A histidine on a beta strand, with a tyrosine and arginines nearby, marks the site we want to bind. Our target is a PTS EIIA type-2 domain-containing protein from a Planctomycetota bacterium, and our design is a 69-residue minibinder.

Here is the target: MFVVSRHLRPERVMLDMEVGGREEAIRALAECLRDAAEVKDFDGFVQDVLRREKQGSTAVGMGVAIPHARTDKVQGFVVAVGRLKEPIKWPSPDNQPVQLLFLMGTSTKIVARYIQIVAHLTRILRHGDFREKLLKAATAEELVHLFLSEERAEK

And here is the starting binder: MTEREREERERERIILRSAVKIVLENFERSGPSSEDAREILRYFKSKNFDDFSEKELEDAFDLMIEKLQ

The two are predicted to dock like this:
Amino acid sequence: MFVVSRHLRPERVMLDMEVGGREEAIRALAECLRDAAEVKDFDGFVQDVLRREKQGSTAVGMGVAIPHARTDKVQGFVVAVGRLKEPIKWPSPDNQPVQLLFLMGTSTKIVARYIQIVAHLTRILRHGDFREKLLKAATAEELVHLFLSEERAEK
Amino acid sequence: MTEREREERERERIILRSAVKIVLENFERSGPSSEDAREILRYFKSKNFDDFSEKELEDAFDLMIEKLQ
Repeated sequence: MFVVSRHLRPERVMLDMEVGGREEAIRALAECLRDAAEVKDFDGFVQDVLRREKQGSTAVGMGVAIPHARTDKVQGFVVAVGRLKEPIKWPSPDNQPVQLLFLMGTSTKIVARYIQIVAHLTRILRHGDFREKLLKAATAEELVHLFLSEERAEK
Repeated sequence: MTEREREERERERIILRSAVKIVLENFERSGPSSEDAREILRYFKSKNFDDFSEKELEDAFDLMIEKLQ
């Protein structure tokens, strides 16, 4: 069973981000992944995420966006979680500004894994109580532990 | 059903629908070209995307995982 918490580390969490738009948000959060072993071409990965976002917004509603790329510049899977200090405009299905970001990269060879990750995030993020906990987390370590706890309760 | 419960179910439906749509858009542009992949895309284009039930959307991830390797 795939779980997001196995790929989260405190250094891949960025809290209270101050950014002016979605491109700046993506670029800022991506810095958490610059030295990740899975990222083989950091600049190419960031370009692929920005290209995907321009092809169609990855905001899913309720202040959440999942900017991502399926790309050969990444091996395996990486995720960084961002919380913006202030919500920002982002084309969204419910016209709500975005405050929580799940920046992801996955190999083009891992189709099932990508789908499993998105499905798992959808199941936990659709709960308003969990989103509130993420918004109130005081530290990156606390945020990571919230995912572990929520994933155990979901089973 | 209270107003709060109705609003929460609508919010949950929005996230689910949007996540499924995002995954399907990826496969339409650069995903697998197998007959199973084409069948899945045809199914989700068979009617307005907003007309799929919550259960159909929840099942969509399992279907895609099963059929799209």

That histidine is the target's His68. The binder's first helix runs past it, while its third helix lies against the target helix carrying Ile115 and Arg126. Every structure and binding change we discuss is computed rather than measured. We build each mutant on the current lead, the best design so far, and mutations always refer to the binder.

In the Glu25Leu/Arg29Gln mutant, the binder's predicted hold on the target is about unchanged. Leu25 trades a salt bridge to the target's Arg52 for packing against Arg52 and Gln55. Gln29 still touches Gln55 but lacks the hydrogen bond to its backbone. New packing may offset the lost polar contacts. We keep the starting design.

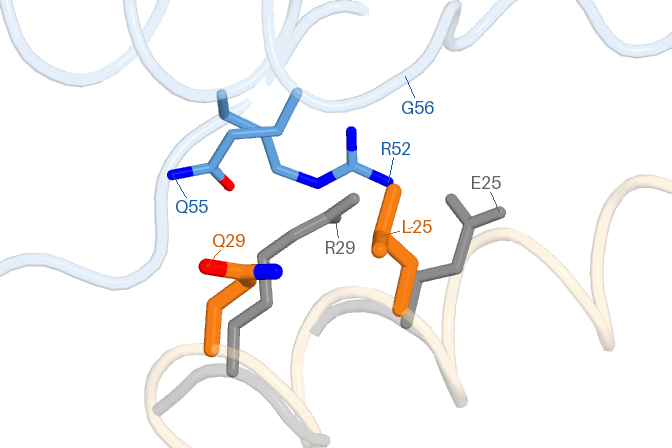
Glu25Leu/Arg29Gln beside target Arg52 and Gln55, with old side chains gray, new ones orange and target residues blue. In every panel, a dashed line is a polar contact in that particular model; the discussion ignores those that don't recur across predictions.

Swapping in Glu12Arg/Ile14Ser/Leu16Gly is expected to leave us a weaker binder. Arg12 still rests on the target's Arg126, but Ser14 loses target Pro93 and Gly16 only grazes Thr122. Lost packing could be responsible, as could glycine's tendency to loosen a helix.

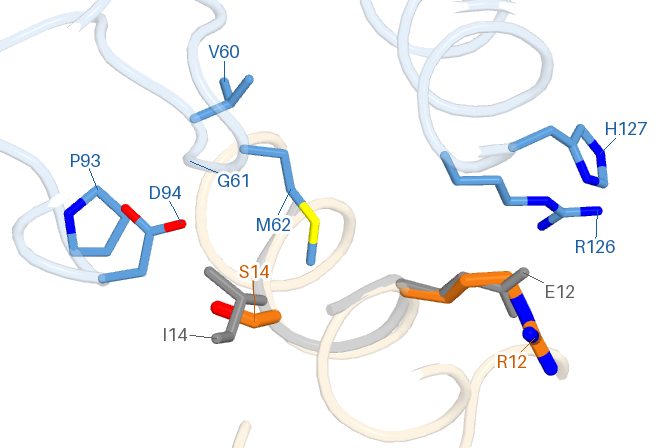
Glu12Arg and Ile14Ser near target Val60, Pro93 and Arg126.

Leu16Arg performs worse than the current lead in the prediction. Leucine lay against the target's Thr122, whereas arginine brings a positive charge close to target Arg126, which loses its salt bridges to the binder's Glu54 and Glu58. Repulsion is a plausible reason.

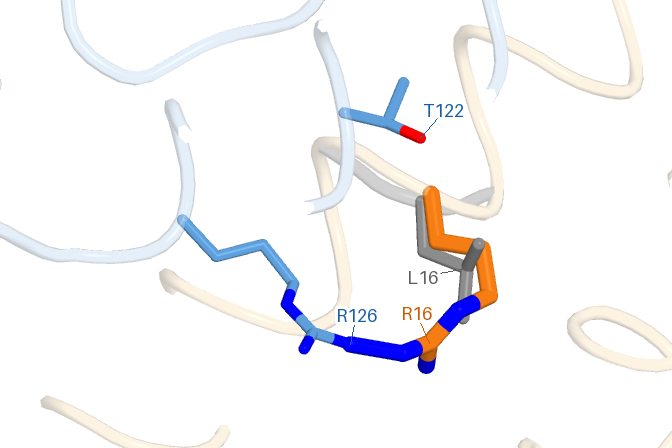
Leu16Arg beside target Thr122 and Arg126.

With Ile15Ala, the modelled hold is far weaker. Isoleucine spanned the target's Val60, Met62 and Arg126, and alanine reaches only Met62. Since this mutation comes alone, we can infer that filling this largely hydrophobic patch matters a great deal.

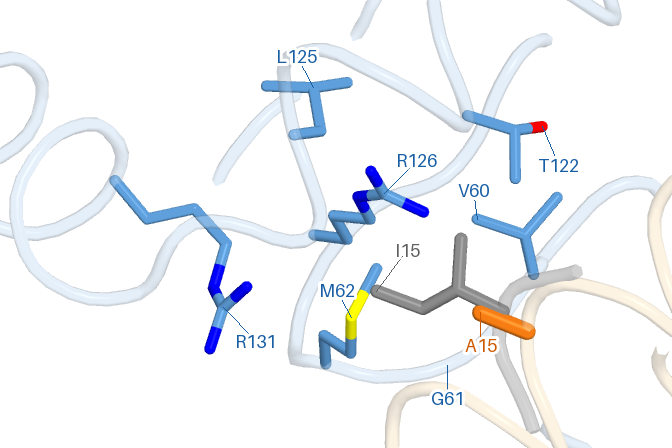
Ile15Ala among target Val60, Met62 and Arg126.

Introducing Glu25Thr is predicted to give an about equally good binder, so the current lead stays. Again, packing against target Arg52 and Gln55 replaces the salt bridge to Arg52. Apparently the binder can do without a negative charge at position 25.

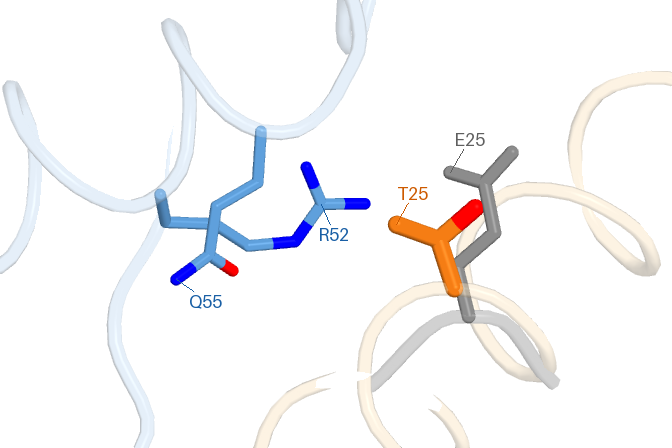
Glu25Thr next to target Arg52 and Gln55.

Against the target, Ile14Leu/Phe27Tyr/Asp62Phe is computed to do worse than the current lead. Leu14 keeps target Pro93 and adds Asp94, but Tyr27 gives up target Arg70 and Tyr114, and the binder's Leu68 slips off Ile115. Binder position 62 makes no lasting contact either way. Lost packing may explain the decline, though we cannot blame any one mutation.

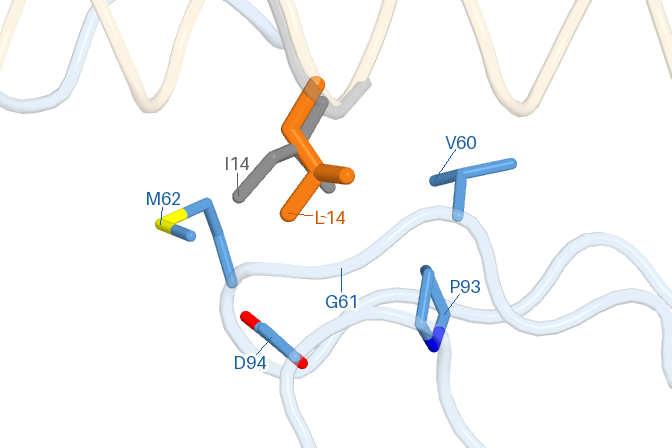
Ile14Leu beside target Pro93 and Asp94.

In the Arg11Asn mutant, the predicted hold is stronger, and this becomes the current lead. Both side chains sit against the target's Met62, so the contacts don't explain the gain. Perhaps it helps to remove a positive charge near the target's Arg131.

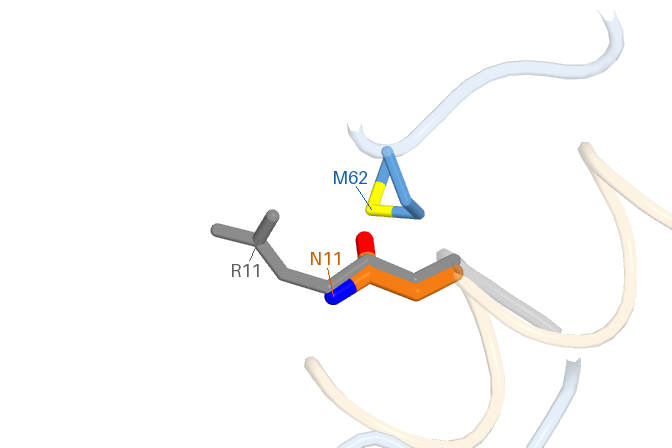
Arg11Asn next to target Met62.

Adding Glu25Ile/Phe27Asp is expected to weaken binding greatly. Ile25 touches the target's Arg52 without a salt bridge. Asp27 abandons target Val111 and Ile115, which the phenyl ring covered, and the binder's Asn26 loses its hydrogen bonds to Arg52, His68 and Tyr114. Position 25 has tolerated other changes, so suspicion falls on putting a charge where a ring met hydrophobic surface.

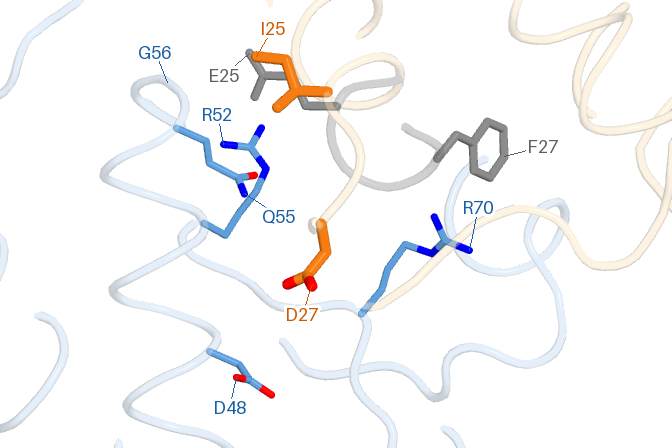
Glu25Ile/Phe27Asp near target Arg52, Gln55 and Arg70, with the old binder laid onto the new pose.

Asn26Asp/Phe61Leu/Leu68Asn fares worse than the current lead in the modelling. Asp26 keeps the hydrogen bonds to target His68 and Tyr114 and forms a salt bridge with Arg52. However, Leu61 loses target Val118 and Thr122, and Asn68 shifts from target Ile115 to Val111. Thinner hydrophobic coverage may outweigh the new charge pair.

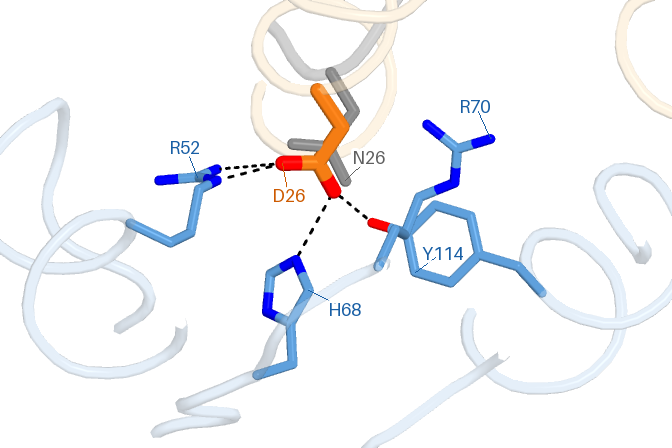
Asn26Asp among target Arg52, His68, Arg70 and Tyr114.

In the Glu25Phe/Asn26Asp/Met64Leu mutant, the computed hold is stronger, and we carry all three mutations forward. Phe25 lies against the target's Arg52 and Gln55, while Asp26 takes over the salt bridge to Arg52 and still hydrogen-bonds to His68 and Tyr114. Leu64 meets target Ile115 as methionine did. Getting both packing and charge pairing around Arg52 could be the advantage, but no mutation here earns the credit alone.

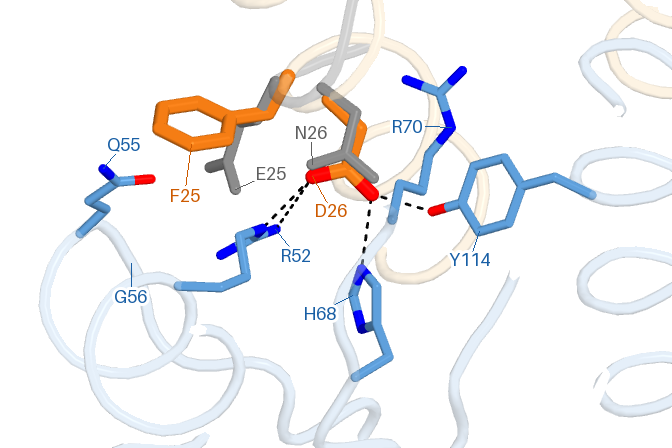
Glu25Phe and Asn26Asp with target Arg52, Gln55, His68 and Tyr114.

Swapping in Asn11Gln/Glu12Gln is predicted to make a stronger binder, which becomes the current lead. Gln11 stays on the target's Met62. Gln12 keeps glutamate's packing against target Arg126 and adds a hydrogen bond to it, while the binder's Leu16 regains Thr122. A neutral amide can accept a hydrogen bond from arginine, which may help, although either mutation could be responsible.

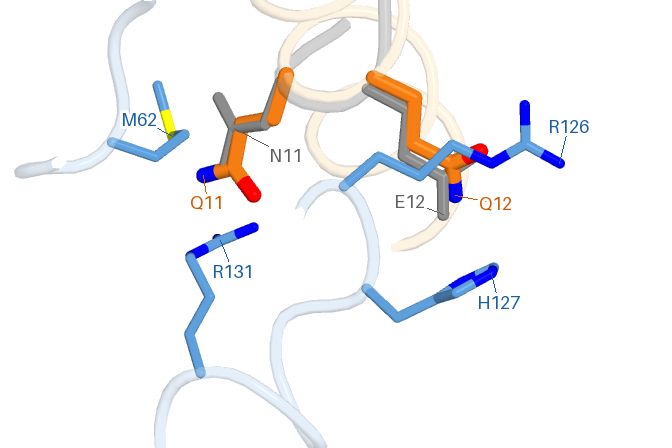
Asn11Gln/Glu12Gln near target Met62 and Arg126.

Ile15Val/Leu68Asn performs far worse than the current lead in the prediction. Val15 retains isoleucine's target partners, Val60, Met62, Thr122 and Arg126. Asn68 still touches target Ile115 and adds Val111. Elsewhere the binder's Phe27 leaves Arg70, but the contacts hardly account for so large a drop.

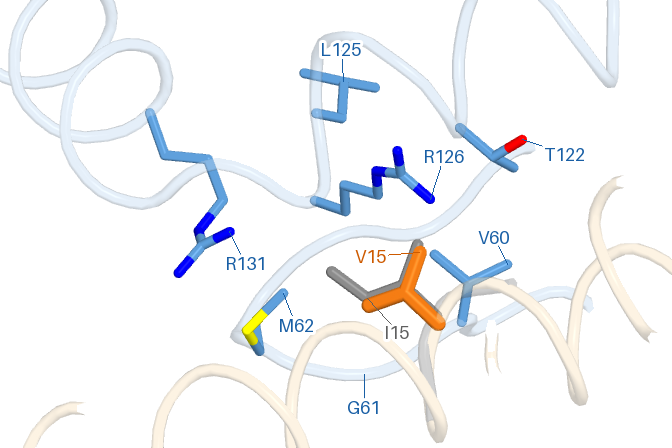
Ile15Val among target Val60, Met62, Thr122 and Arg126.

With Leu68Asn alone, the modelled hold is far weaker. Leucine rested on the target's Ile115, and asparagine touches Val111 and Ala112 as well. Yet these partners are all nonpolar, so an amide probably sheds water there with little in return. Farther away, the binder's Gln12 loses its hydrogen bond to Arg126. This mutation could explain much of the previous loss.

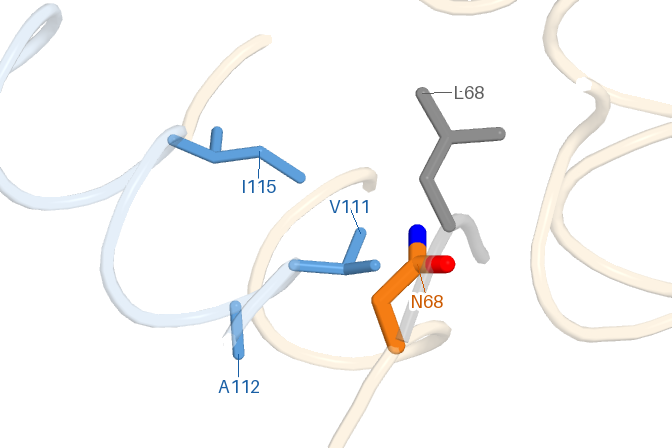
Leu68Asn beside target Val111, Ala112 and Ile115.

Introducing Ile15Val/Ala37Ser is expected to leave a weaker binder. Position 37, on the binder's second helix, has no stable target contact before or after. Val15 keeps the same neighbours, but the binder's Gln12 loses its hydrogen bond and Leu16 leaves target Thr122. Valine, one carbon smaller, may fill the patch less snugly, though serine could also unsettle its own helix.

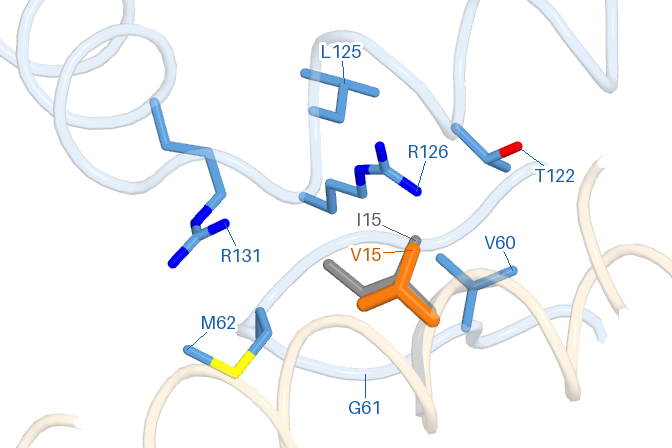
Ile15Val facing target Val60, Met62, Thr122 and Arg126.

Against the target, Arg29Ala/Pro32Leu is computed to fall behind the current lead. Arg29 only brushed the target's Gln55, and neither Ala29 nor either residue at position 32 makes steady contact. Those contacts explain little, so the cause may lie in the binder's own shape, where proline can stiffen a loop.

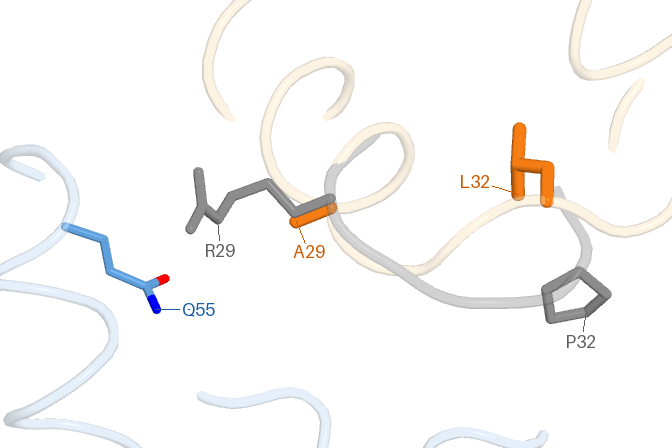
Arg29Ala/Pro32Leu with target Gln55.

In the Gln12Tyr/Ile15Asn/Asp26Trp mutant, the predicted hold is far weaker. The binder cannot be placed reliably, so we have no new contacts to read. The old residues supplied the hydrogen bond to target Arg126, the hydrophobic packing at Val60 and Met62, and the polar network around His68. Disturbing them together is presumably too much.

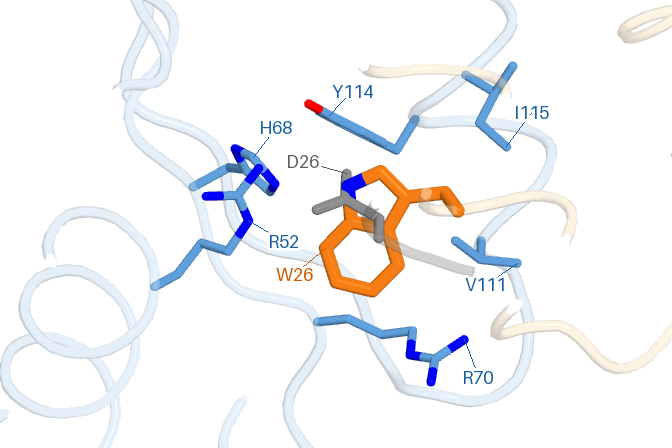
Asp26Trp with target Arg52, His68, Arg70 and Tyr114.

Our best design overall therefore carries Arg11Gln/Glu12Gln/Glu25Phe/Asn26Asp/Met64Leu. It is predicted to bind far better than the start, and its interface is modelled with confidence.

Here is its sequence: MTEREREEREQQRIILRSAVKIVLFDFERSGPSSEDAREILRYFKSKNFDDFSEKELEDAFDLLIEKLQ

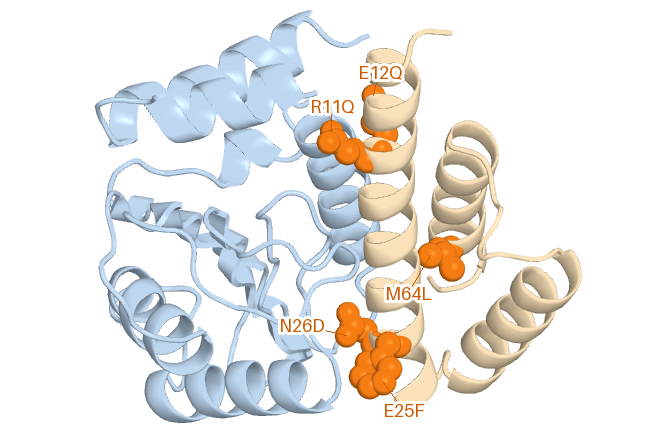
The whole final complex, with the target pale blue, the binder pale orange and side chains that differ from the start as orange spheres.

So what does this target want? The predictions favor well-fitted hydrophobic side chains, most clearly the binder's Ile15 against target Val60 and Met62, and its Leu68 against target Ile115. The binder's Leu16, Phe27, Phe61 and Leu64 extend that packing along the target helix, though their individual contributions are less certain.

Around this packing, the favored combination has binder Asp26 pairing with target Arg52 and hydrogen-bonding to His68 and Tyr114, with phenylalanine at the more tolerant position 25. Near target Met62 and Arg126, it has neutral amides at binder positions 11 and 12.

The predictions argue against shrinking binder position 15, putting asparagine at 68, or placing arginine at 16 beside the target's Arg126. More tentatively, since those mutations came in company, they also argue against a charge at position 27 and a bulky ring at 26, the position that faces our histidine.